Biochemist: The target is DsrE, a bacterial sulfur reduction protein, and the site consists of helices and neighbouring loops. The binder is an antibody Fv.

Target sequence: MKLGIILQSNNPEHIWNALRLAITSLKAEHFVTIFLMNEGVEVDTIDDTEDFDISKKLEKYKQLDGKIFACGTCLKVRGKAKVESCPTSSMEELLKMIEESDKVLVFS

Starting design: VH: EVQLVQSGAEVKKPGESLKISCKGSGYTFTEYFIGWVRQMPGKGLEWMGMIFPWKSNTYYSEKFKVQVTISADKSISTAYLQWSSLKASDTAMYYCARPDDDTKEYKSYWGQGTLVTVSS VL: DIVMTQTPLSLSVTPGQPASISCRSSQSLTDDNGYAFLHWYLQKPGQSPQLLIYEGSNRASGVPDRFSGSGSGTDFTLKISRVEAEDVGVYYCMQEYKWRYTFGQGTKVEIK

Backbone model:
């Protein structure tokens, strides 16, 4: 199936579990797209903790050909140029992801 | 504690079938790949393939793609390696392994090995 | 499809002397953030393989600091600063890129 994930949180545990689900879905031969918005555009700046290895999970997700996009307006509001190795995108692309996905989950 | 426990040594004749097992414990079996590795006598390690037990999707190295079948029974947390018709060249030590890790420190776990001897 | 080439295939080392093992891949094993999809294993005589170095340069738990890993891209090196008798065995590099796992040929380390 095609799974869409809207990640809105900068909470390390929320990000970690979203990435865990995404990676497991890719292992099971599903397609996954993550759209970062709100605080979620900060994913690449969050320090790993003993329990939540976000940077490693993010790199594994990308290595497995997971798709990930960042809300451009959300970046601009925060004075952030980009999410590292993540294309900047738009509400039009988010709508396209929603229309093409079989299921959409929101982590907030 | 994560453990991989393999079935015992096998002595077989050419042409016979064989199915060896690897039971995983101490973790959620369906969340991780389980792979198989061959080591022929006096030779190096060769990755044969792996399975994701949740959906039973399998990935074989090209060399082994038609020679063996990898399967799993998630209800008993067990992966299998099987041959329909053994050859003398199948004589080897076979390991199962769980190569990936869901923690910051990468860990890999290996079974104790199953010696398969195929001789007339 | 990734080919892993180790050199040398065997080493005979005087105790206390350093050893160096090279591993070369047919394509890059590092990402933009420097994470390496390459690991080093030691198989001691009569034992299952055990992890020494993960992700290019990190020592696994319980591995002495005389072992170190380095490298990036297609070239990786395992170094033993002072070889001890317990270090005898066969050393393998292994790559894990995109669910495709391959070992190098192995490097047998012996004591002179």
């Amino acid at each position: 199936m095609k799974l869409g994930i809207i990640l809105q949180s900068n909470n390390p545990e929320h990000i970690w579990n979203a990435l865990r689900l995404a990676i497991t879905s890719l292992k099971a031969e599903h397609f996954v797209t993550i759209f970062l918005m709100n605080e979620g555009v900060e994913v690449d700046t969050i320090d790993d903790t003993e329990d939540f290895d976000i940077s490693k999970k993010l790199e594994k997700y990308k290595q497995l050909d997971g798709k990930i996009f960042a809300c451009g307006t959300c970046l601009k509001v925060r004075g952030k140029a980009k999410v590292e190795s993540c294309p900047t995108s738009s509400m039009e692309e988010l709508l396209k992801m929603i229309e093409e996905s079989d299921k959409v989950l929101v982590f907030s | 504690e994560v453990q991989l426990v393999q079935s015992g040594a096998e002595v077989k004749k050419p042409g016979e079938s064989l199915k060896i097992s690897c039971k995983g414990s101490g973790y959620t079996f369906t969340e991780y790949f389980i792979g198989w590795v061959r080591q022929m006598p006096g030779k190096g390690l060769e990755w044969m393939g792996m399975i994701f037990p949740w959906k039973s999707n399998t990935y074989y190295s090209e060399k082994f793609k038609v020679q063996v079948t990898i399967s799993a029974d998630k209800s008993i947390s067990t992966a299998y390696l099987q041959w329909s018709s053994l050859k003398a060249s199948d004589t080897a030590m076979y390991y199962c392994a769980r190569p990936d890790d869901d923690t910051k420190e990468y860990k890999s776990y290996w079974g104790q090995g199953t010696l398969v001897t195929v001789s007339s | 499809d990734i080919v892993m080439t180790q050199t040398p295939l065997s080493l005979s080392v005087t105790p206390g002397q350093p050893a160096s093992i090279s591993c070369r891949s047919s394509q890059s094993l590092t990402d933009d953030n420097g994470y390496a999809f390459l690991h080093w294993y030691l198989q001691k005589p009569g034992q299952s393989p055990q992890l020494l170095i993960y992700e290019g340069s990190n020592r696994a738990s319980g591995v002495p600091d005389r072992f170190s890993g380095s490298g990036s891209g297609t070239d990786f090196t395992l170094k033993i600063s002072r070889v001890e008798a317990e270090d005898v065995g066969v050393y393998y590099c292994m790559q894990e890129y995109k669910w495709r796992y391959t070992f190098g040929q192995g490097t047998k380390v012996e004591i002179k």

What does the site offer?

Structural biologist: Its helices carry Lys27, Lys56, Lys57 and Lys60, along with nonpolar Ile23, Leu26 and Leu64. Its loops add acids such as Glu29, Asp65 and Glu84. Numbering is sequential along each chain. All structures and binding outcomes here are computed, and none is measured.

Biochemist: Is the first substitution, heavy-chain Tyr59Phe, worth keeping?

Structural biologist: No, predicted binding declines. The tyrosine hydrogen-bonds to target Glu29, and the variant cannot be placed confidently. Phenylalanine lacks only the hydroxyl, which suggests a polar tip matters here.

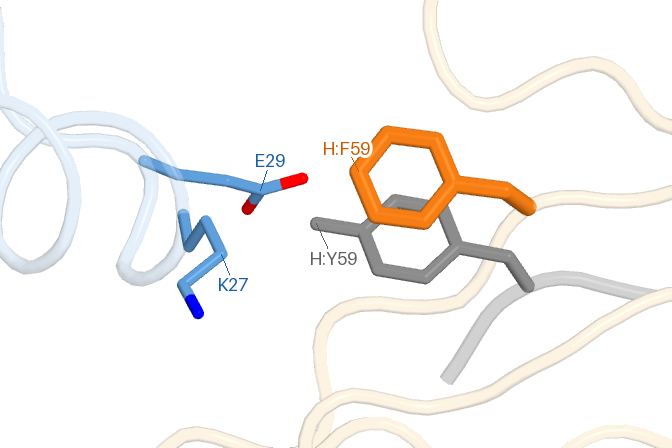
Heavy-chain Tyr59Phe beside target Lys27 and Glu29, with the old side chain gray, the new one orange and target residues blue. Dashes in these pictures mark polar contacts in a single prediction; the text counts only contacts that most of the models share.

Biochemist: Does heavy-chain Asp100Ser damage the interface?

Structural biologist: Yes, binding is expected to suffer. This CDR-H3 aspartate forms a salt bridge with target Lys27. The variant's pose is uncertain, but neutral serine cannot supply that charge pairing.

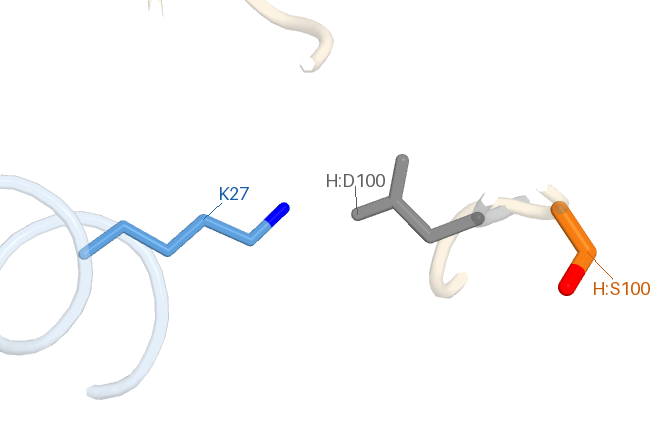
Heavy-chain Asp100Ser, laid onto the earlier pose, with target Lys27.

Biochemist: Does heavy-chain Lys55Asn bind better than the running best?

Structural biologist: No, it is a poorer binder in the model. The CDR-H2 lysine rests against target Ala28 and hydrogen-bonds to its backbone. Asparagine may be too short to do both, though no reliable structure confirms that.

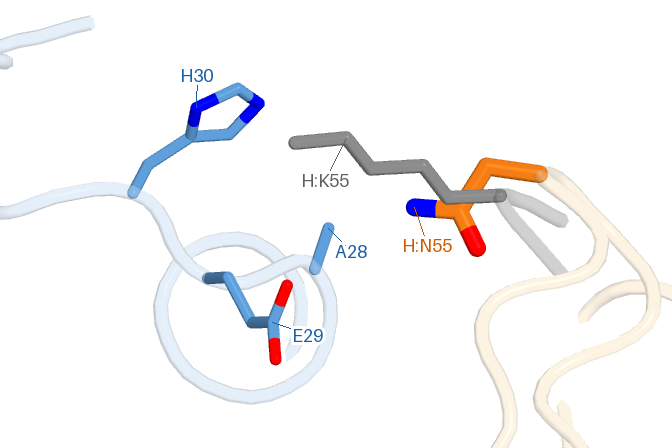
Heavy-chain Lys55Asn, laid onto the earlier pose, with target Ala28, Glu29 and His30.

Biochemist: Would light-chain Glu96Arg be worth adopting?

Structural biologist: No, computed binding falls. The CDR-L3 glutamate pairs with target Lys60, while its backbone hydrogen-bonds to target Gln63. The new arrangement is unresolved, but reversing the charge beside a lysine plausibly turns attraction into repulsion.

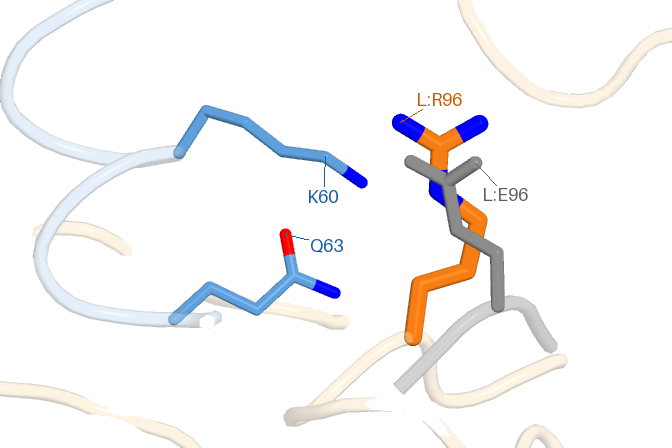
Light-chain Glu96Arg with target Lys60 and Gln63.

Biochemist: Does light-chain Glu55Trp harm the interface?

Structural biologist: Yes, predicted binding suffers. This CDR-L2 glutamate forms a salt bridge with target Lys56. Tryptophan removes the charge and adds bulk, and without a dependable pose either could be responsible.

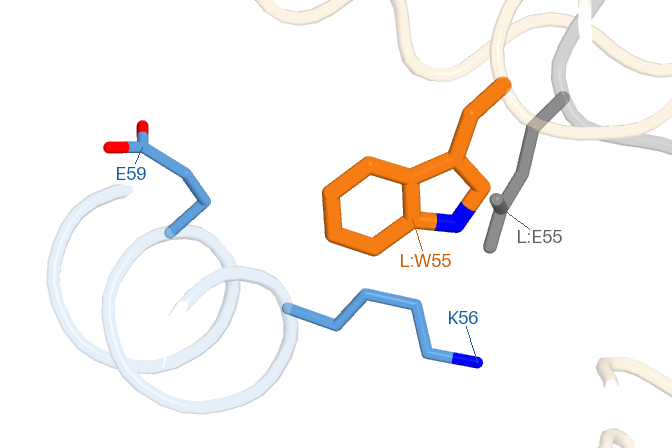
Light-chain Glu55Trp with target Lys56 and Glu59.

Biochemist: Is the heavy-chain Lys55Trp version a better binder?

Structural biologist: No, it is predicted to be poorer, and its placement is unclear. A rigid ring probably cannot reproduce the flexible lysine's hydrogen bond to the backbone of target Ala28.

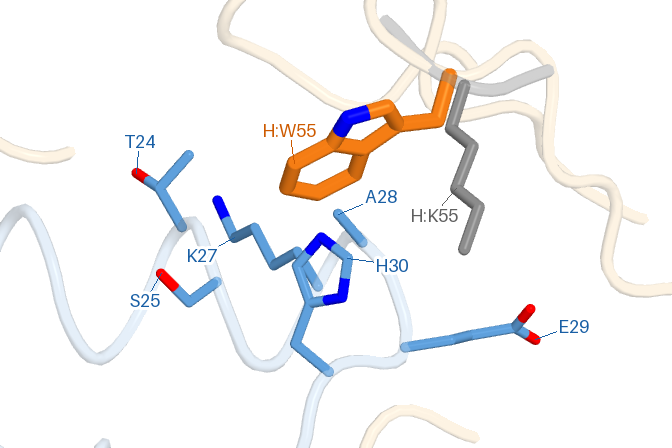
Heavy-chain Lys55Trp, laid onto the earlier pose, near target Thr24, Lys27, Ala28 and His30.

Biochemist: Is heavy-chain Asn57Ile one to keep?

Structural biologist: No, modelled binding declines, so the starting design remains the running best. The CDR-H2 asparagine hydrogen-bonds to the backbone of target Lys27 and lies against target Glu29. Isoleucine's side chain cannot form that bond, a likely cost, although its own contacts are uncertain.

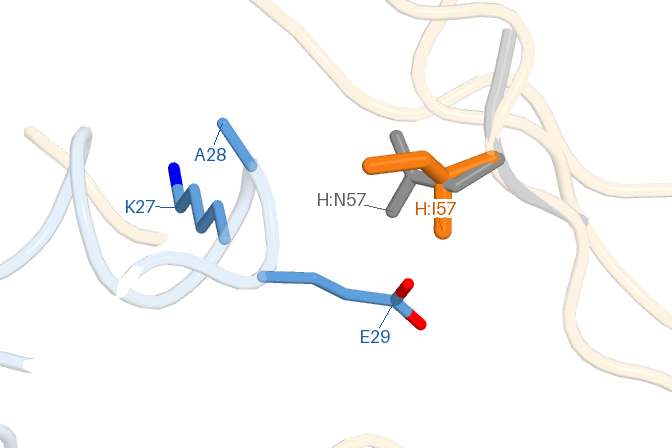
Heavy-chain Asn57Ile with target Lys27, Ala28 and Glu29.

Biochemist: Does light-chain Trp99Phe damage the interface?

Structural biologist: No, it is predicted to benefit binding and becomes the running best. The CDR-L3 tryptophan touches target Leu26, Lys27 and Leu64, of which phenylalanine keeps only Leu64. Elsewhere, heavy-chain Phe52 gains contact with target Thr24, and heavy-chain Thr103 loses its backbone hydrogen bond to target Lys56. These changes do not clearly explain the gain.

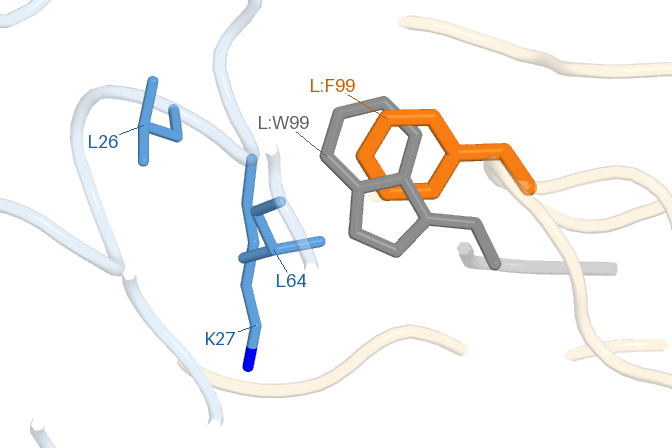
Light-chain Trp99Phe with target Leu26, Lys27 and Leu64.

Biochemist: Does heavy-chain Lys55Phe improve on that design?

Structural biologist: No, predicted binding is far poorer, with no trustworthy pose. Phenylalanine has no side-chain donor for the backbone of target Ala28. Taken with asparagine and tryptophan, it suggests this position needs both flexible reach and a polar end.

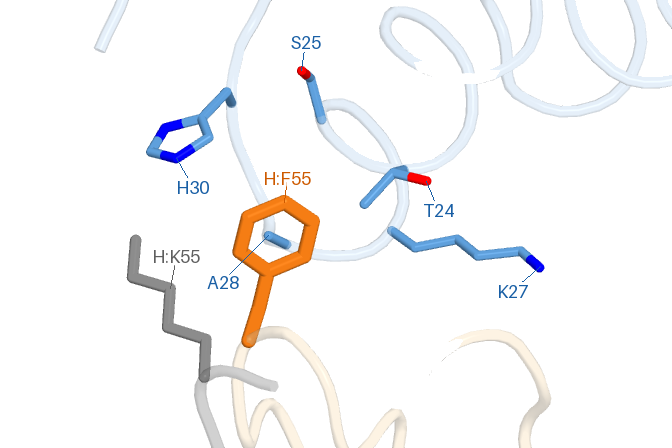
Heavy-chain Lys55Phe, laid onto the earlier pose, near target Thr24, Lys27, Ala28 and His30.

Biochemist: Would heavy-chain Tyr32Thr + heavy-chain Asp102Glu + light-chain Asn33Pro be worth keeping?

Structural biologist: No, computed binding drops sharply. In the running best, the tyrosine grazes target Lys27, the aspartate contacts target Lys57 and hydrogen-bonds to it through its own backbone, and the asparagine hydrogen-bonds to target Ser85. Proline removes that side-chain amide and may distort CDR-L1, but the complex is unresolved and no single substitution can be blamed.

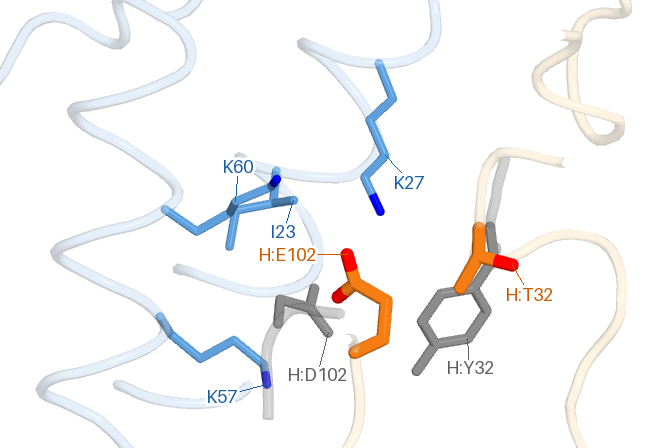
Heavy-chain Asp102Glu + heavy-chain Tyr32Thr, laid onto the earlier pose, with target Ile23, Lys27, Lys57 and Lys60.

Biochemist: Does heavy-chain Tyr59Arg + light-chain Asn33Lys + light-chain Phe37Trp harm the interface?

Structural biologist: No, predicted binding improves greatly, and all three are carried forward. Light-chain Lys33 exchanges the asparagine's hydrogen bond to target Ser85 for a salt bridge with target Glu84 and packing against target Glu59. Light-chain Trp37 lies against target Lys56 and Lys60, whereas phenylalanine touched target Gln63. Heavy-chain Arg59 gives up the tyrosine's hydrogen bond and only brushes target Leu26, Lys27 and Glu29.

CDR-L1 also engages more widely: light-chain Asp31 meets target Glu59, and light-chain Asp32 and Tyr35 hydrogen-bond to target Ser85 and Asp48, respectively. A positive charge among acids and a broad ring against lysine stems both make chemical sense, but this round cannot apportion the credit.

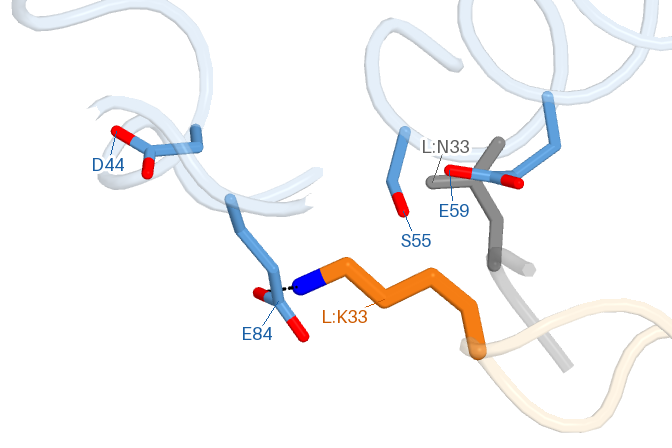
Light-chain Asn33Lys, with the old binder laid onto the new pose, near target Asp44, Ser55, Glu59 and Glu84.

Biochemist: Is light-chain Asp32Asn better than the running best?

Structural biologist: No, they are predicted to be on par, so aspartate stays. Both residues hydrogen-bond to target Ser85, which suggests this contact does not need a charge.

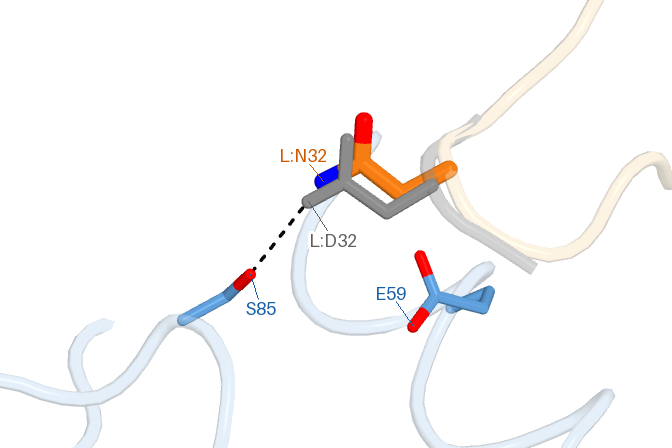
Light-chain Asp32Asn with target Glu59 and Ser85.

Biochemist: Is heavy-chain Thr103Met + heavy-chain Lys104Ser + light-chain Tyr97Ala worth adopting?

Structural biologist: No, modelled binding declines steeply. The two heavy-chain positions previously just skim the target. Now both make backbone hydrogen bonds to target Lys56, and the serine also bonds to and touches target Asp53. Alanine, however, loses most of the tyrosine's packing against target Gln63.

Elsewhere, heavy-chain Asp102 trades its salt bridge with target Lys57 for a backbone hydrogen bond, light-chain Tyr35 trades packing for a hydrogen bond at target Ser55, and light-chain Trp37 loses its packing against target Lys56. The lost packing and charge pairing may outweigh the new bonds.

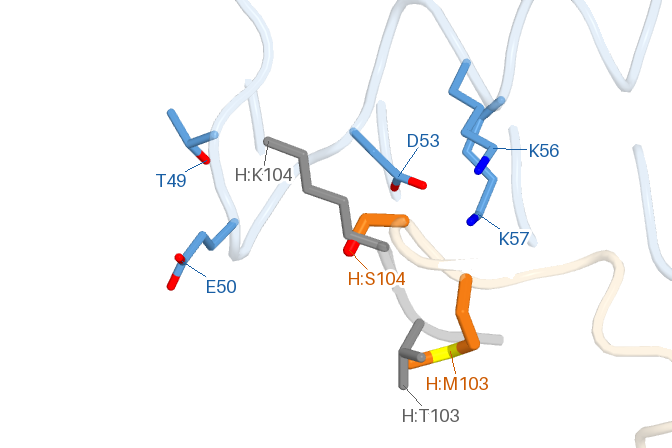
Heavy-chain Lys104Ser + heavy-chain Thr103Met with target Thr49, Glu50, Asp53, Lys56 and Lys57.

Biochemist: Does heavy-chain Asn57Pro + light-chain Tyr97His + light-chain Phe99Tyr damage the interface?

Structural biologist: Yes, binding is expected to suffer. Proline still touches target Ala28 and Glu29 but loses the hydrogen bond to the backbone of target Lys27. The histidine retains contact with target Gln63, and the new tyrosine with target Lys27, Lys60 and Leu64. Heavy-chain Asp102 loses its salt bridge to target Lys57. The missing backbone bond would fit the earlier isoleucine result, though this round does not isolate it.

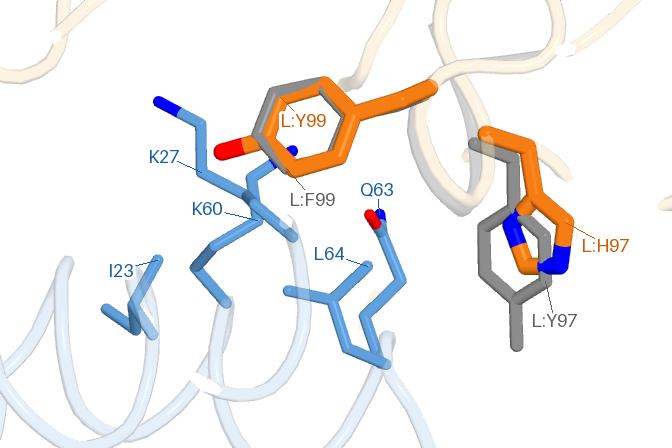
Light-chain Phe99Tyr + light-chain Tyr97His with target Ile23, Lys27, Lys60, Gln63 and Leu64.

Biochemist: Does heavy-chain Phe33Gln make a better binder?

Structural biologist: No, a far poorer one is predicted. This CDR-H1 ring lies against target Lys27. The variant has no reliable pose, but flexible, polar glutamine is probably a poor replacement for a flat surface along the lysine's hydrocarbon stem.

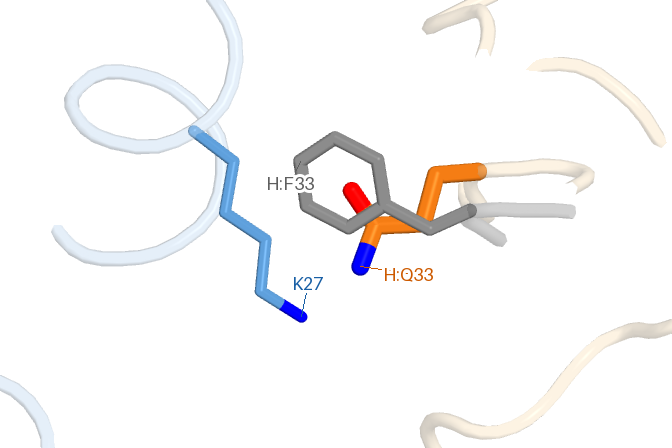
Heavy-chain Phe33Gln with target Lys27.

Biochemist: Would you keep heavy-chain Lys55His + heavy-chain Arg59Phe + light-chain Asp32Tyr?

Structural biologist: No, computed binding is much weaker, and the new contacts are uncertain. The round replaces the lysine bonded to the backbone of target Ala28, the arginine brushing target Leu26, Lys27 and Glu29, and the aspartate bonded to target Ser85. Rings fare badly at both heavy-chain positions in earlier rounds, but the individual costs here are unknown.

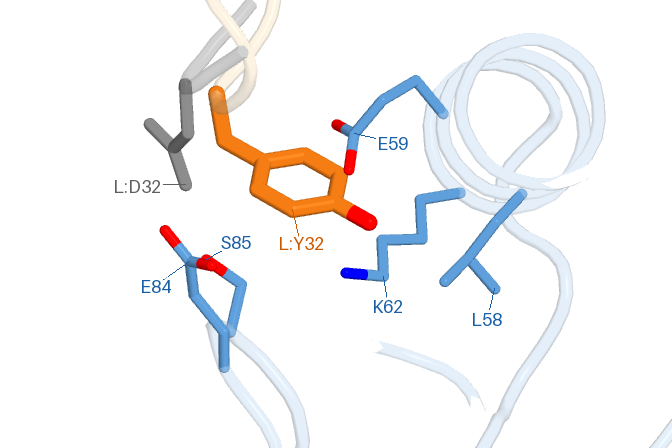
Light-chain Asp32Tyr, laid onto the earlier pose, near target Glu59, Lys62, Glu84 and Ser85.

Biochemist: Does heavy-chain Glu31Tyr hurt the interface?

Structural biologist: Yes, predicted binding suffers. The CDR-H1 glutamate's backbone hydrogen-bonds to target Lys27, which tyrosine scarcely reaches. Heavy-chain Asp100 gains a salt bridge with that lysine, but heavy-chain Asp102 loses its bridge to target Lys57, and light-chain Lys33 leaves target Glu59 and Glu84 for target Ser55 and the Asp44 backbone. The cost may therefore be spread across the interface.

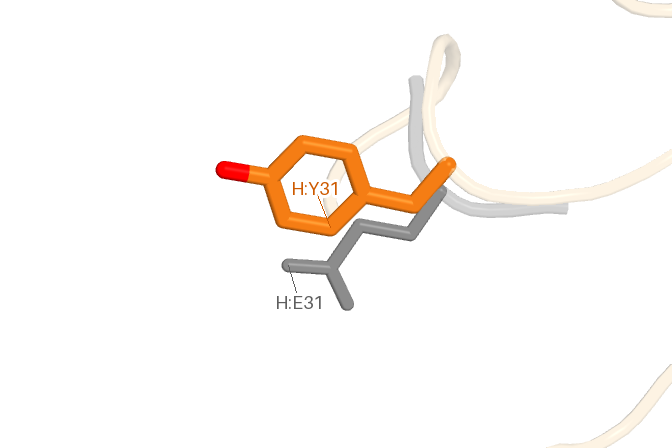
Heavy-chain Glu31Tyr, with no target residue close enough to be drawn.

Biochemist: Is light-chain Phe99Trp better than the running best?

Structural biologist: Yes, it is the better binder in the model, and it is kept. Tryptophan retains phenylalanine's contacts with target Lys27, Lys60 and Leu64 and extends to target Ile23 and Leu26. Heavy-chain Arg59 now hydrogen-bonds to the backbones of target Leu26 and Lys27, and heavy-chain Asp100 gains a salt bridge with target Lys27. This reverses the earlier Trp99Phe substitution, so the preferred ring apparently depends on the rest of the binder.

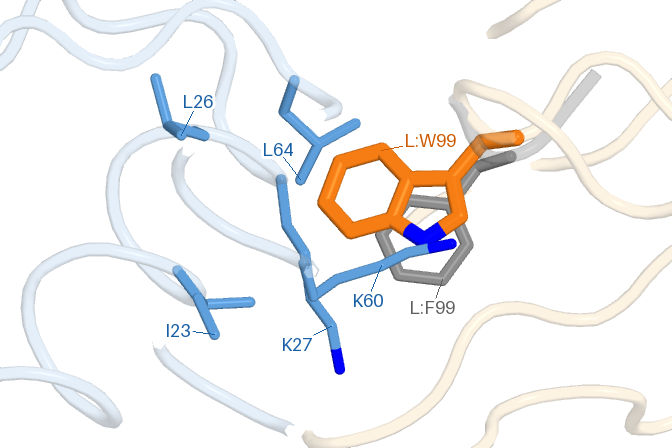
Light-chain Phe99Trp with target Ile23, Leu26, Lys27, Lys60 and Leu64.

Biochemist: Which design is best overall?

Structural biologist: The one that differs from the start by heavy-chain Tyr59Arg + light-chain Asn33Lys + light-chain Phe37Trp. Its predicted binding is far better than the starting design's, and its interface is modelled confidently.

Final design: VH: EVQLVQSGAEVKKPGESLKISCKGSGYTFTEYFIGWVRQMPGKGLEWMGMIFPWKSNTRYSEKFKVQVTISADKSISTAYLQWSSLKASDTAMYYCARPDDDTKEYKSYWGQGTLVTVSS VL: DIVMTQTPLSLSVTPGQPASISCRSSQSLTDDKGYAWLHWYLQKPGQSPQLLIYEGSNRASGVPDRFSGSGSGTDFTLKISRVEAEDVGVYYCMQEYKWRYTFGQGTKVEIK

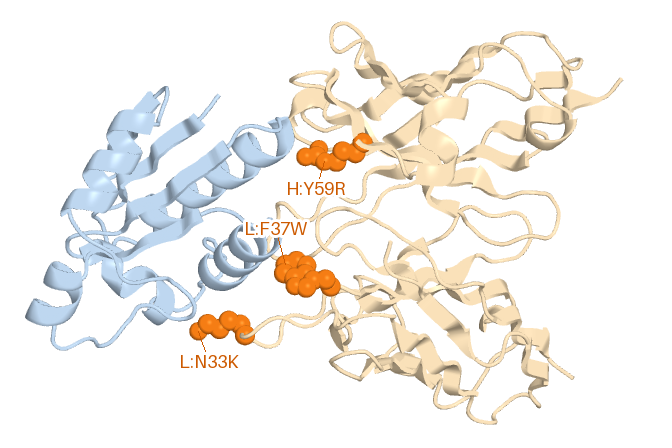
The whole final complex, with the target pale blue, the binder pale orange and side chains that differ from the start as orange spheres.

Biochemist: What does this target want from a binder?

Structural biologist: The predictions favor meeting its lysines with acids at their tips and rings along their stems. Heavy-chain Asp100 and Phe33 do this for target Lys27, while light-chain Glu55, Glu96 and Trp37 serve target Lys56 and Lys60. They also favor hydrogen-bond donors, heavy-chain Lys55, Asn57 and Arg59, along the target backbone from Leu26 to Ala28.

Light-chain Lys33 and Lys98 complement target Glu84 and Asp65. The target's nonpolar patch of Ile23, Leu26 and Leu64 takes an aromatic at light-chain position 99, preferably tryptophan in the final setting. The three retained substitutions are supported only as a group.

The predictions argue against removing or reversing the acids paired with target lysines, making heavy-chain Phe33 polar, shortening heavy-chain Lys55, or replacing the CDR-H2 donors with nonpolar side chains.